# Designing a minibinder against Vibrio HypC

A phenylalanine on a strand of HypC, a hydrogenase assembly protein from Vibrio, meets both interface helices of this 94-residue minibinder. Around it lie nonpolar side chains, histidines and accessible backbone groups.

Target sequence: MCLCIPSRVLSVDEDAMTAKVDTLGVCKEISTHLISDSIAVGDHLLVHVGFAISKINQQEAETNLATYEALLAEMEREDVAVLLS

Starting binder: SNAARIEAAIKQARDGAQYAVDYIRDHLDAGRVTRFALMQYLSGIEYLLDVYNGVIDEYADVDSQNLRDLRRLVRRLEDLRDEVEALIDEIDAQ

Predicted complex (target, then binder):
Amino acid sequence: MCLCIPSRVLSVDEDAMTAKVDTLGVCKEISTHLISDSIAVGDHLLVHVGFAISKINQQEAETNLATYEALLAEMEREDVAVLLS
Amino acid sequence: SNAARIEAAIKQARDGAQYAVDYIRDHLDAGRVTRFALMQYLSGIEYLLDVYNGVIDEYADVDSQNLRDLRRLVRRLEDLRDEVEALIDEIDAQ
């Protein structure tokens, strides 16, 4: 089961092709190597296992997070930590 | 030039594949790995293999060190996939 969680861009390192993102209140670094479009602070990204998969708009991000709310609430903390790492 | 654009695209893919190999290796080595984590890594590896094999196929005839490196990194991702699958199988056999 592939869980791609929406994350909001806090900063971009264009030279390293990485970004710092906020995922459910947790700040982490992710790879942007798979994204061909420009990325700016405030953009929303779908992130899987340390990689941005695609850019999404704010409505898509909100809908995606709402879909995951009940699932995340029932998951063990260890598994949630994997999604947020 | 067109050749420069192609080489830049191959280099970006190669750099991304290197990041992926390092990320997954580091997380597998970092400690206790649950079945849930292994399933997420497996899904991620399969996605990346699809992307990077697509790049290799698109530029198959280009003479580029970055493309040779990308092919090598794809083989490393395949080895990581096999390792993750074996770990999942070990858990499921218990």
């Amino acid at each position: 089961m592939c869980l791609c969680i929406p994350s909001r861009v806090l900063s971009v390192d264009e030279d390293a092709m990485t970004a710092k993102v906020d995922t459910l209140g947790v700040c982490k670094e992710i790879s942007t190597h798979l994204i061909s479009d420009s990325i700016a602070v405030g953009d929303h990204l779908l992130v899987h296992v340390g990689f941005a998969i695609s850019k999404i708009n704010q409505q898509e991000a909100e809908t995606n997070l709402a879909t995951y709310e009940a699932l995340l609430a029932e998951m063990e903390r260890e598994d949630v930590a994997v999604l947020l790492s | 030039s067109n050749a420069a654009r192609i080489e830049a695209a191959i280099k970006q893919a190669r750099d991304g594949a290197q990041y992926a190999v390092d990320y997954i290796r580091d997380h597998l080595d970092a400690g206790r790995v649950t079945r849930f984590a292994l399933m997420q890594y497996l899904s991620g590896i399969e996605y990346l293999l699809d992307v990077y094999n697509g790049v290799i196929d698109e530029y198959a005839d280009v003479d580029s060190q970055n493309l040779r490196d990308l092919r090598r990194l794809v083989r490393r991702l395949e080895d990581l996939r096999d390792e993750v699958e074996a770990l999942i199988d070990e858990i499921d056999a218990q």

All structures and outcomes here are computed from predictions of the interface, and none is measured.

Binder residues Y19, A20 and L48 surround that phenylalanine, target F51. Nearby, binder Y47, L48 and Y52 meet target L34, while binder F36 lies against target L3, M75, D79, V82 and L83. Each mutant is built on, and compared with, the best design so far. Replacements always refer to the binder.

## The loop and second helix

The first mutant combines T34W and Y41F. Loop residue T34 rests against target E78, and Y41, in the second helix, against target V49. The modelled interaction gets much weaker, and no reliable pose emerges. A bulky tryptophan may crowd the target's helix, or the tyrosine hydroxyl may matter, but the pair cannot separate these possibilities.

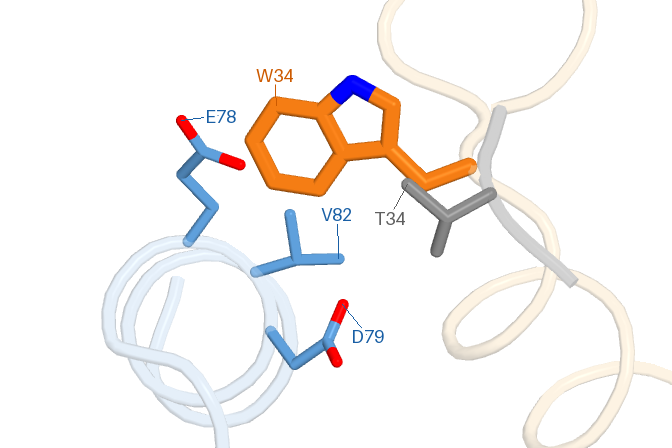
T34W near target E78, D79 and V82, with old side chains in gray, new ones in orange and target residues in blue. In every panel, a dashed line is a polar contact in that particular model; the text counts only contacts that most of the models share.

## The first helix beside target H33

D15G removes an aspartate that only grazes target H33. The modelled interaction strengthens, making this the best design so far. Glycine also just grazes H33, but elsewhere binder H27 and S43 gain hydrogen bonds to target S85 and H48, respectively. Binder Q40 loses contact with target L83, and Y41 loosens from target V49. Removing the side chain may let the helix settle differently.

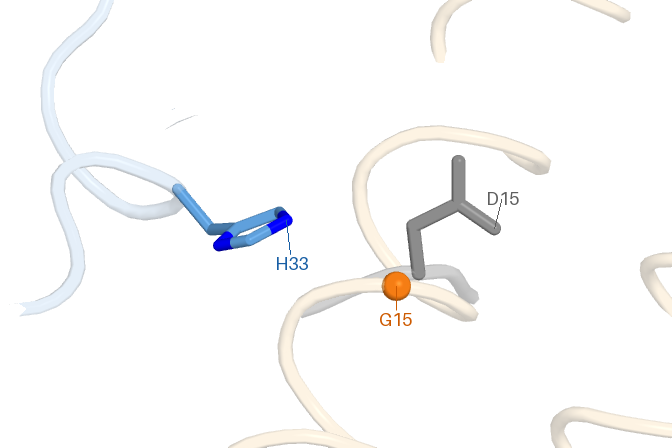
D15G beside target H33.

Q12R lengthens a residue that touches target M17 and H33 and hydrogen-bonds to the H33 backbone. The result is a weaker modelled interaction. Arginine keeps those contacts and adds bonds to the backbone of target T32 and I35. Binder Y52 also bonds to H33, while S43 loses its bond to target H48. Extra hydrogen bonds need not pay, perhaps because confining a flexible, charged side chain has its own cost.

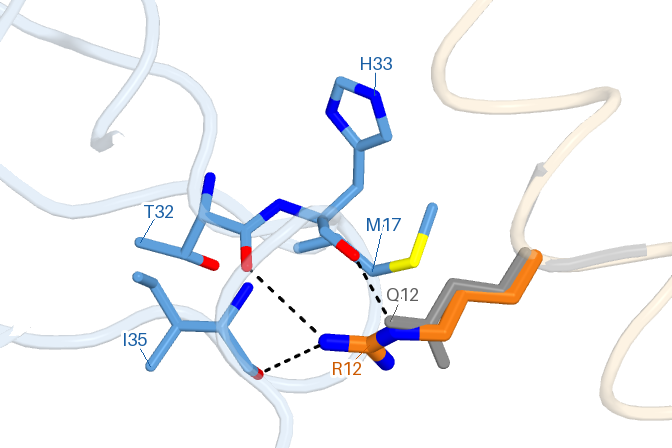
Q12R with target M17, T32, H33 and I35.

## Around target V49 and S85

The next mutant pairs H27N with G44A. H27, in the first helix, hydrogen-bonds to target S85, while G44, in the second, skims target H48 and V49. The modelled interaction weakens. Asparagine hardly reaches S85, A44 and Y41 now rest against V49, and binder Q12 loses its packing with target H33. The added methyl might hold the helix away, though either replacement could be responsible.

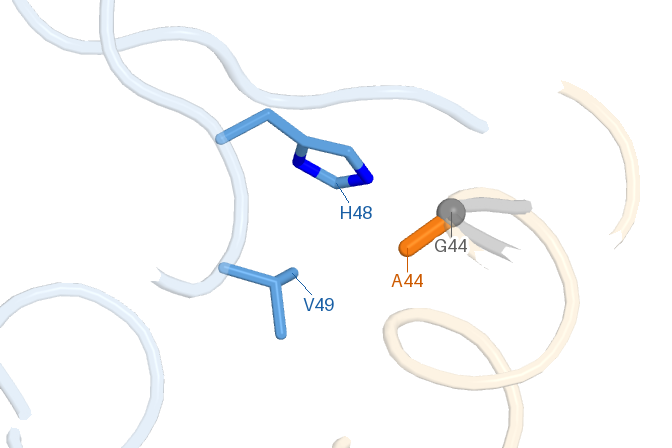
G44A beside target H48 and V49.

Y23H and Q40H come together. Y23, in the first helix, covers target V49 and G50 and bonds to the S85 backbone. Q40, in the second, touches target H48 and bonds to the backbone of M1 and L3. With both histidines, the modelled interaction is weaker. H23 retains only G50, and H40 trades its bonds for contact with target V49, V82 and L83. Binder Y47 and L48 also leave target L34, suggesting that the disturbance spreads across the interface.

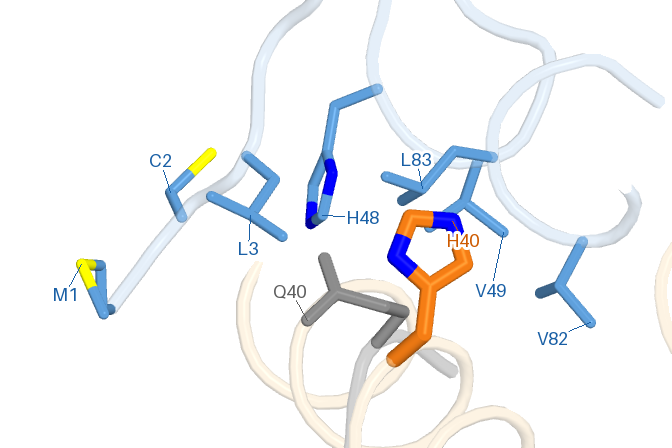
Q40H among target M1, C2, L3, H48, V49, V82 and L83.

## Along the first helix

G15N puts a side chain where glycine lightly brushes target H33. The modelled interaction weakens sharply. Asparagine finds no consistent partner, binder S43 loses its bond to target H48, and Y52 gains one to H33. Glycine outperforms both aspartate and neutral asparagine, so its advantage probably lies in small size more than in lack of charge.

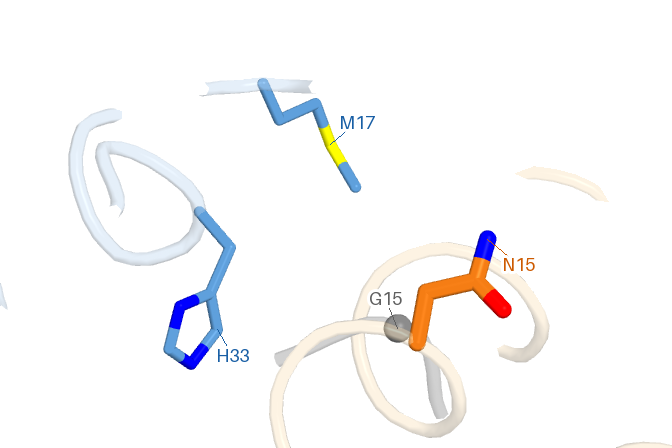
G15N near target M17 and H33.

Another mutant combines Q12F and Y23W. Q12 touches target M17 and H33, while Y23 covers target V49 and G50, and each bonds to the target backbone. A far weaker modelled interaction follows. F12 keeps only M17, and W23 keeps its packing but loses the bond to S85. Binder H27, T34 and S43 lose hydrogen bonds too. Phenylalanine has no polar group to stand in for the glutamine amide, which may contribute.

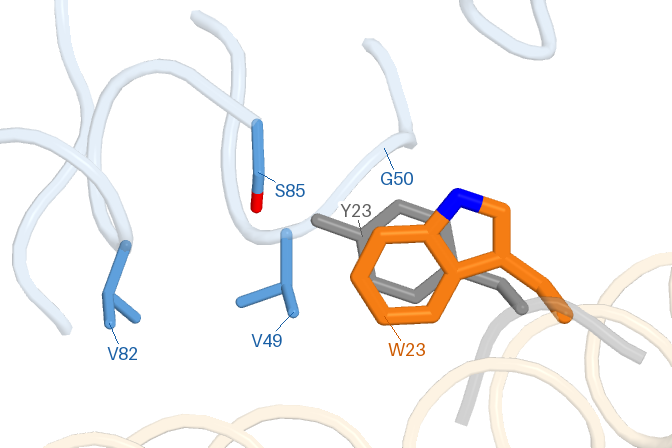
Y23W with target V49, G50, V82 and S85.

Y23W alone replaces the same tyrosine over target V49 and G50. The modelled interaction is essentially unchanged. Tryptophan preserves that packing, and binder F36 gains contact with target V82, although positions 23 and 27 both lose their bonds to S85. Those bonds look dispensable, and the preceding loss probably comes from Q12F or its combination with Y23W.

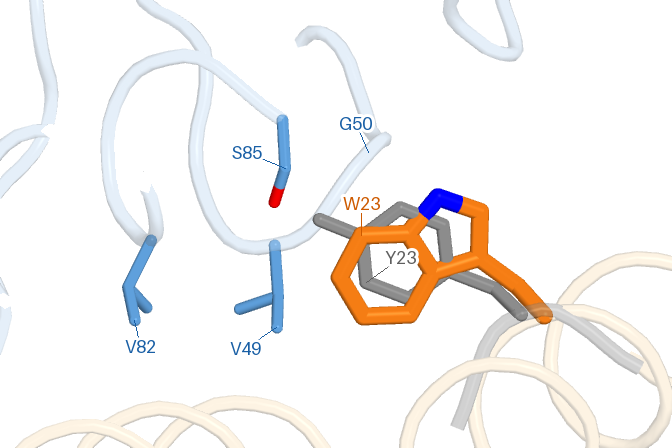
Y23W as a single replacement, beside target V49, G50, V82 and S85.

## The face of the second helix

Y41F and G44K alter neighbouring turns. Y41 now only skims target V49 and V82, and G44 skims target H48 and V49. The modelled interaction becomes far weaker, with no dependable pose. Lysine may not fit in the space glycine leaves, but Y41F is present too, so the cause stays open.

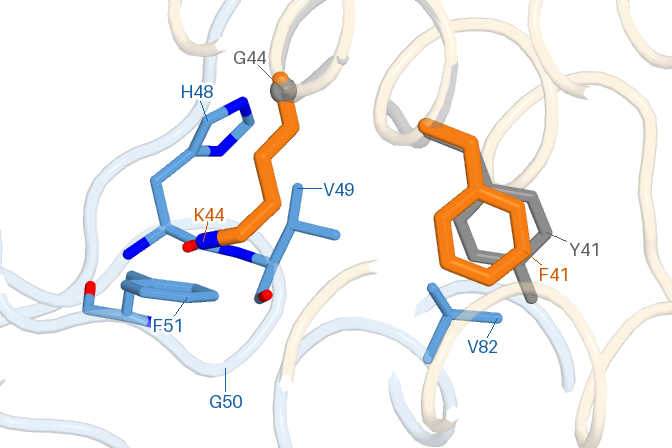
G44K and Y41F laid onto the earlier design's pose, near target H48, V49, G50, F51 and V82.

Y47V shortens a side chain that lies against target L34 and I53. This greatly weakens the modelled interaction. Valine loses both partners and only brushes target F51, while binder Q12 and Y19 lose packing with target H33 and T18, respectively. Being hydrophobic is apparently not enough, and the ring's reach and area seem to count.

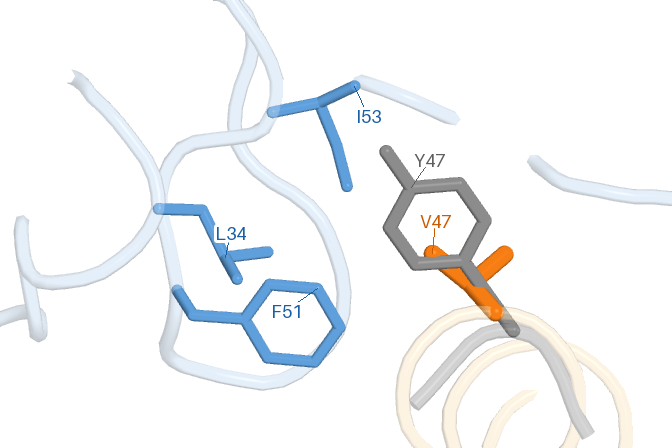
Y47V with target L34, F51 and I53.

Q40V replaces the glutamine that touches target H48 and bonds to the backbone of M1 and L3. The modelled interaction comes out much weaker. Valine touches target V49 and V82 and bonds to H48 through its own backbone, but the M1 and L3 bonds vanish. Binder H27 and S43 lose their bonds as well, despite a new salt bridge from binder R32 to target E78. Glutamine's long, polar side chain probably secures the target's N-terminus.

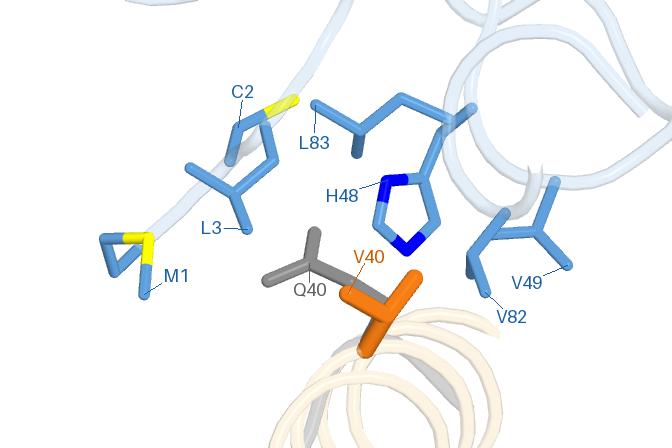
Q40V among target M1, C2, L3, H48, V49, V82 and L83.

## Opposite the target's C-terminus

H27Q exchanges the histidine bonded to target S85 for an amide. The modelled interaction holds about steady. Glutamine makes only glancing contact with S85, again suggesting that this bond contributes little.

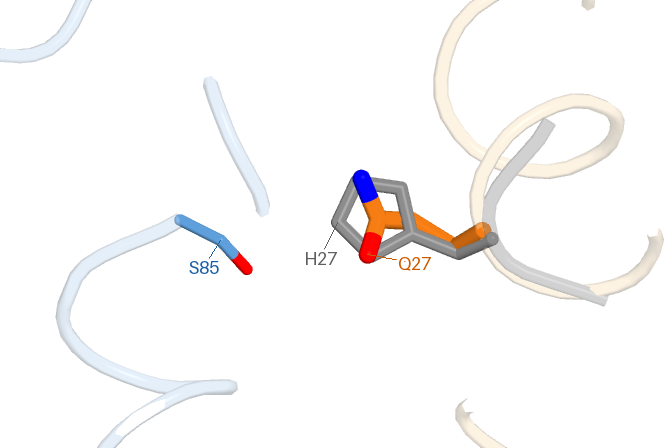
H27Q beside target S85.

H27K puts a positive charge in place of the same S85 partner. There is no appreciable change in the modelled interaction. Lysine scarcely meets S85, binder F36 gains target V82, and binder T34, Q40 and Y47 lose contacts with target D79, H48 and L34, respectively. The contacts alone do not explain why these losses are tolerated.

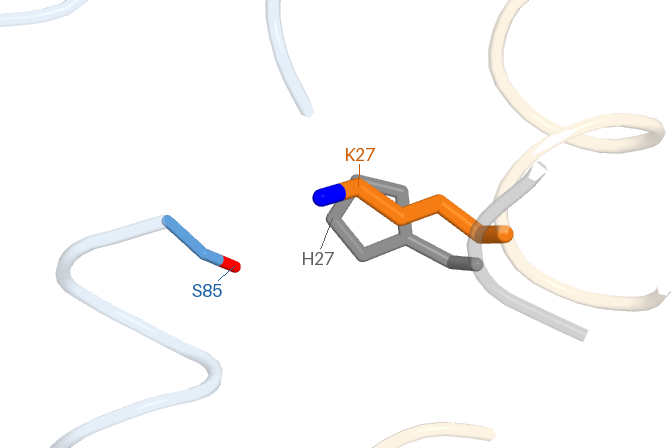
H27K beside target S85.

## Both helices around target F51 and I53

G16F and Y41W add bulk to both helices. G16 lightly touches target H33 and F51, and Y41 does the same with target V49 and V82. The modelled interaction is far weaker, and the binder has no credible placement. Either ring could obstruct close approach.

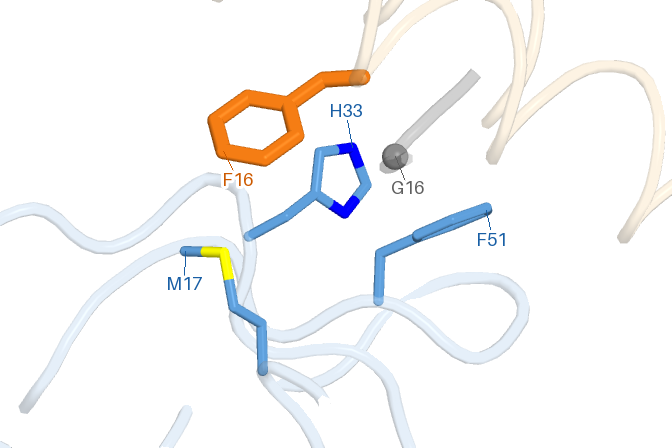
G16F near target M17, H33 and F51.

A37Q accompanies Y47E in the second helix. A37 rests against target V82, and Y47 against target L34 and I53. Here the modelled interaction weakens greatly. Q37 keeps V82, but E47 only grazes target C2, H48 and I53, and binder Y23 and H27 lose their bonds to target S85. A carboxylate probably suits this nonpolar patch poorly, although A37Q may share responsibility.

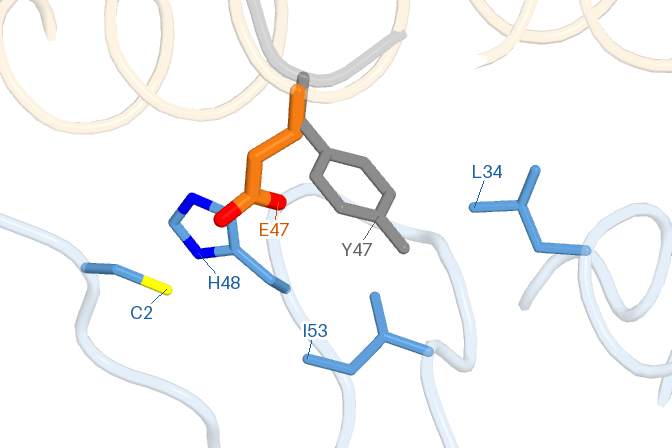
Y47E near target C2, L34, H48 and I53.

A20G is paired with I45L. A20, in the first helix, touches target F51, while I45, in the second, has no regular target partner. The modelled interaction gets stronger, and both replacements are kept. G20 only brushes F51, L45 still has no regular partner, and binder Q40 loses its packing with target H48. The contacts do not explain the gain, and neither replacement is tested alone.

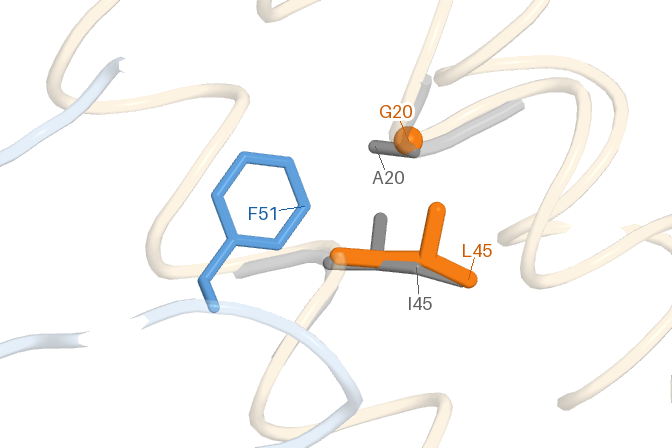
A20G and I45L, with target F51.

## What this target wants from a binder

The best design overall carries D15G, A20G and I45L. Its predicted interface is confident, and its modelled interaction is much stronger than the starting binder's.

Final binder: SNAARIEAAIKQARGGAQYGVDYIRDHLDAGRVTRFALMQYLSGLEYLLDVYNGVIDEYADVDSQNLRDLRRLVRRLEDLRDEVEALIDEIDAQ

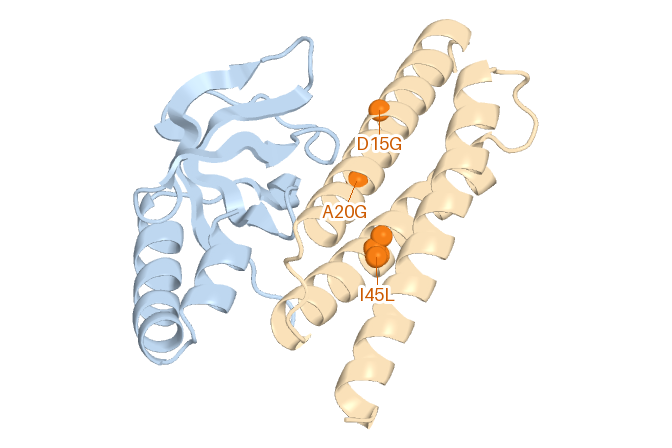
The final complex, with the target in pale blue, the binder in pale orange and side chains that differ from the start as orange spheres.

The predictions favor a large aromatic at binder position 47, reaching target L34 and I53. They favor glutamine at 40 and 12, bonding to the target backbone at M1 and L3 and at H33, respectively. Glycine is preferred at 15, and glycine at 20 is favored together with leucine at 45. Position 23 accepts tyrosine or tryptophan over target V49 and G50, while 27 tolerates histidine, glutamine or lysine.

Binder Y19, F36, L48 and Y52 supply further hydrophobic contact, and S43 bonds to target H48, though none is tested by replacement.

The predictions argue against valine at 40 or 47, arginine at 12, and aspartate or asparagine at 15. Enlarging G16, T34 or G44, or replacing Y41, also looks risky, but that evidence comes only from paired replacements.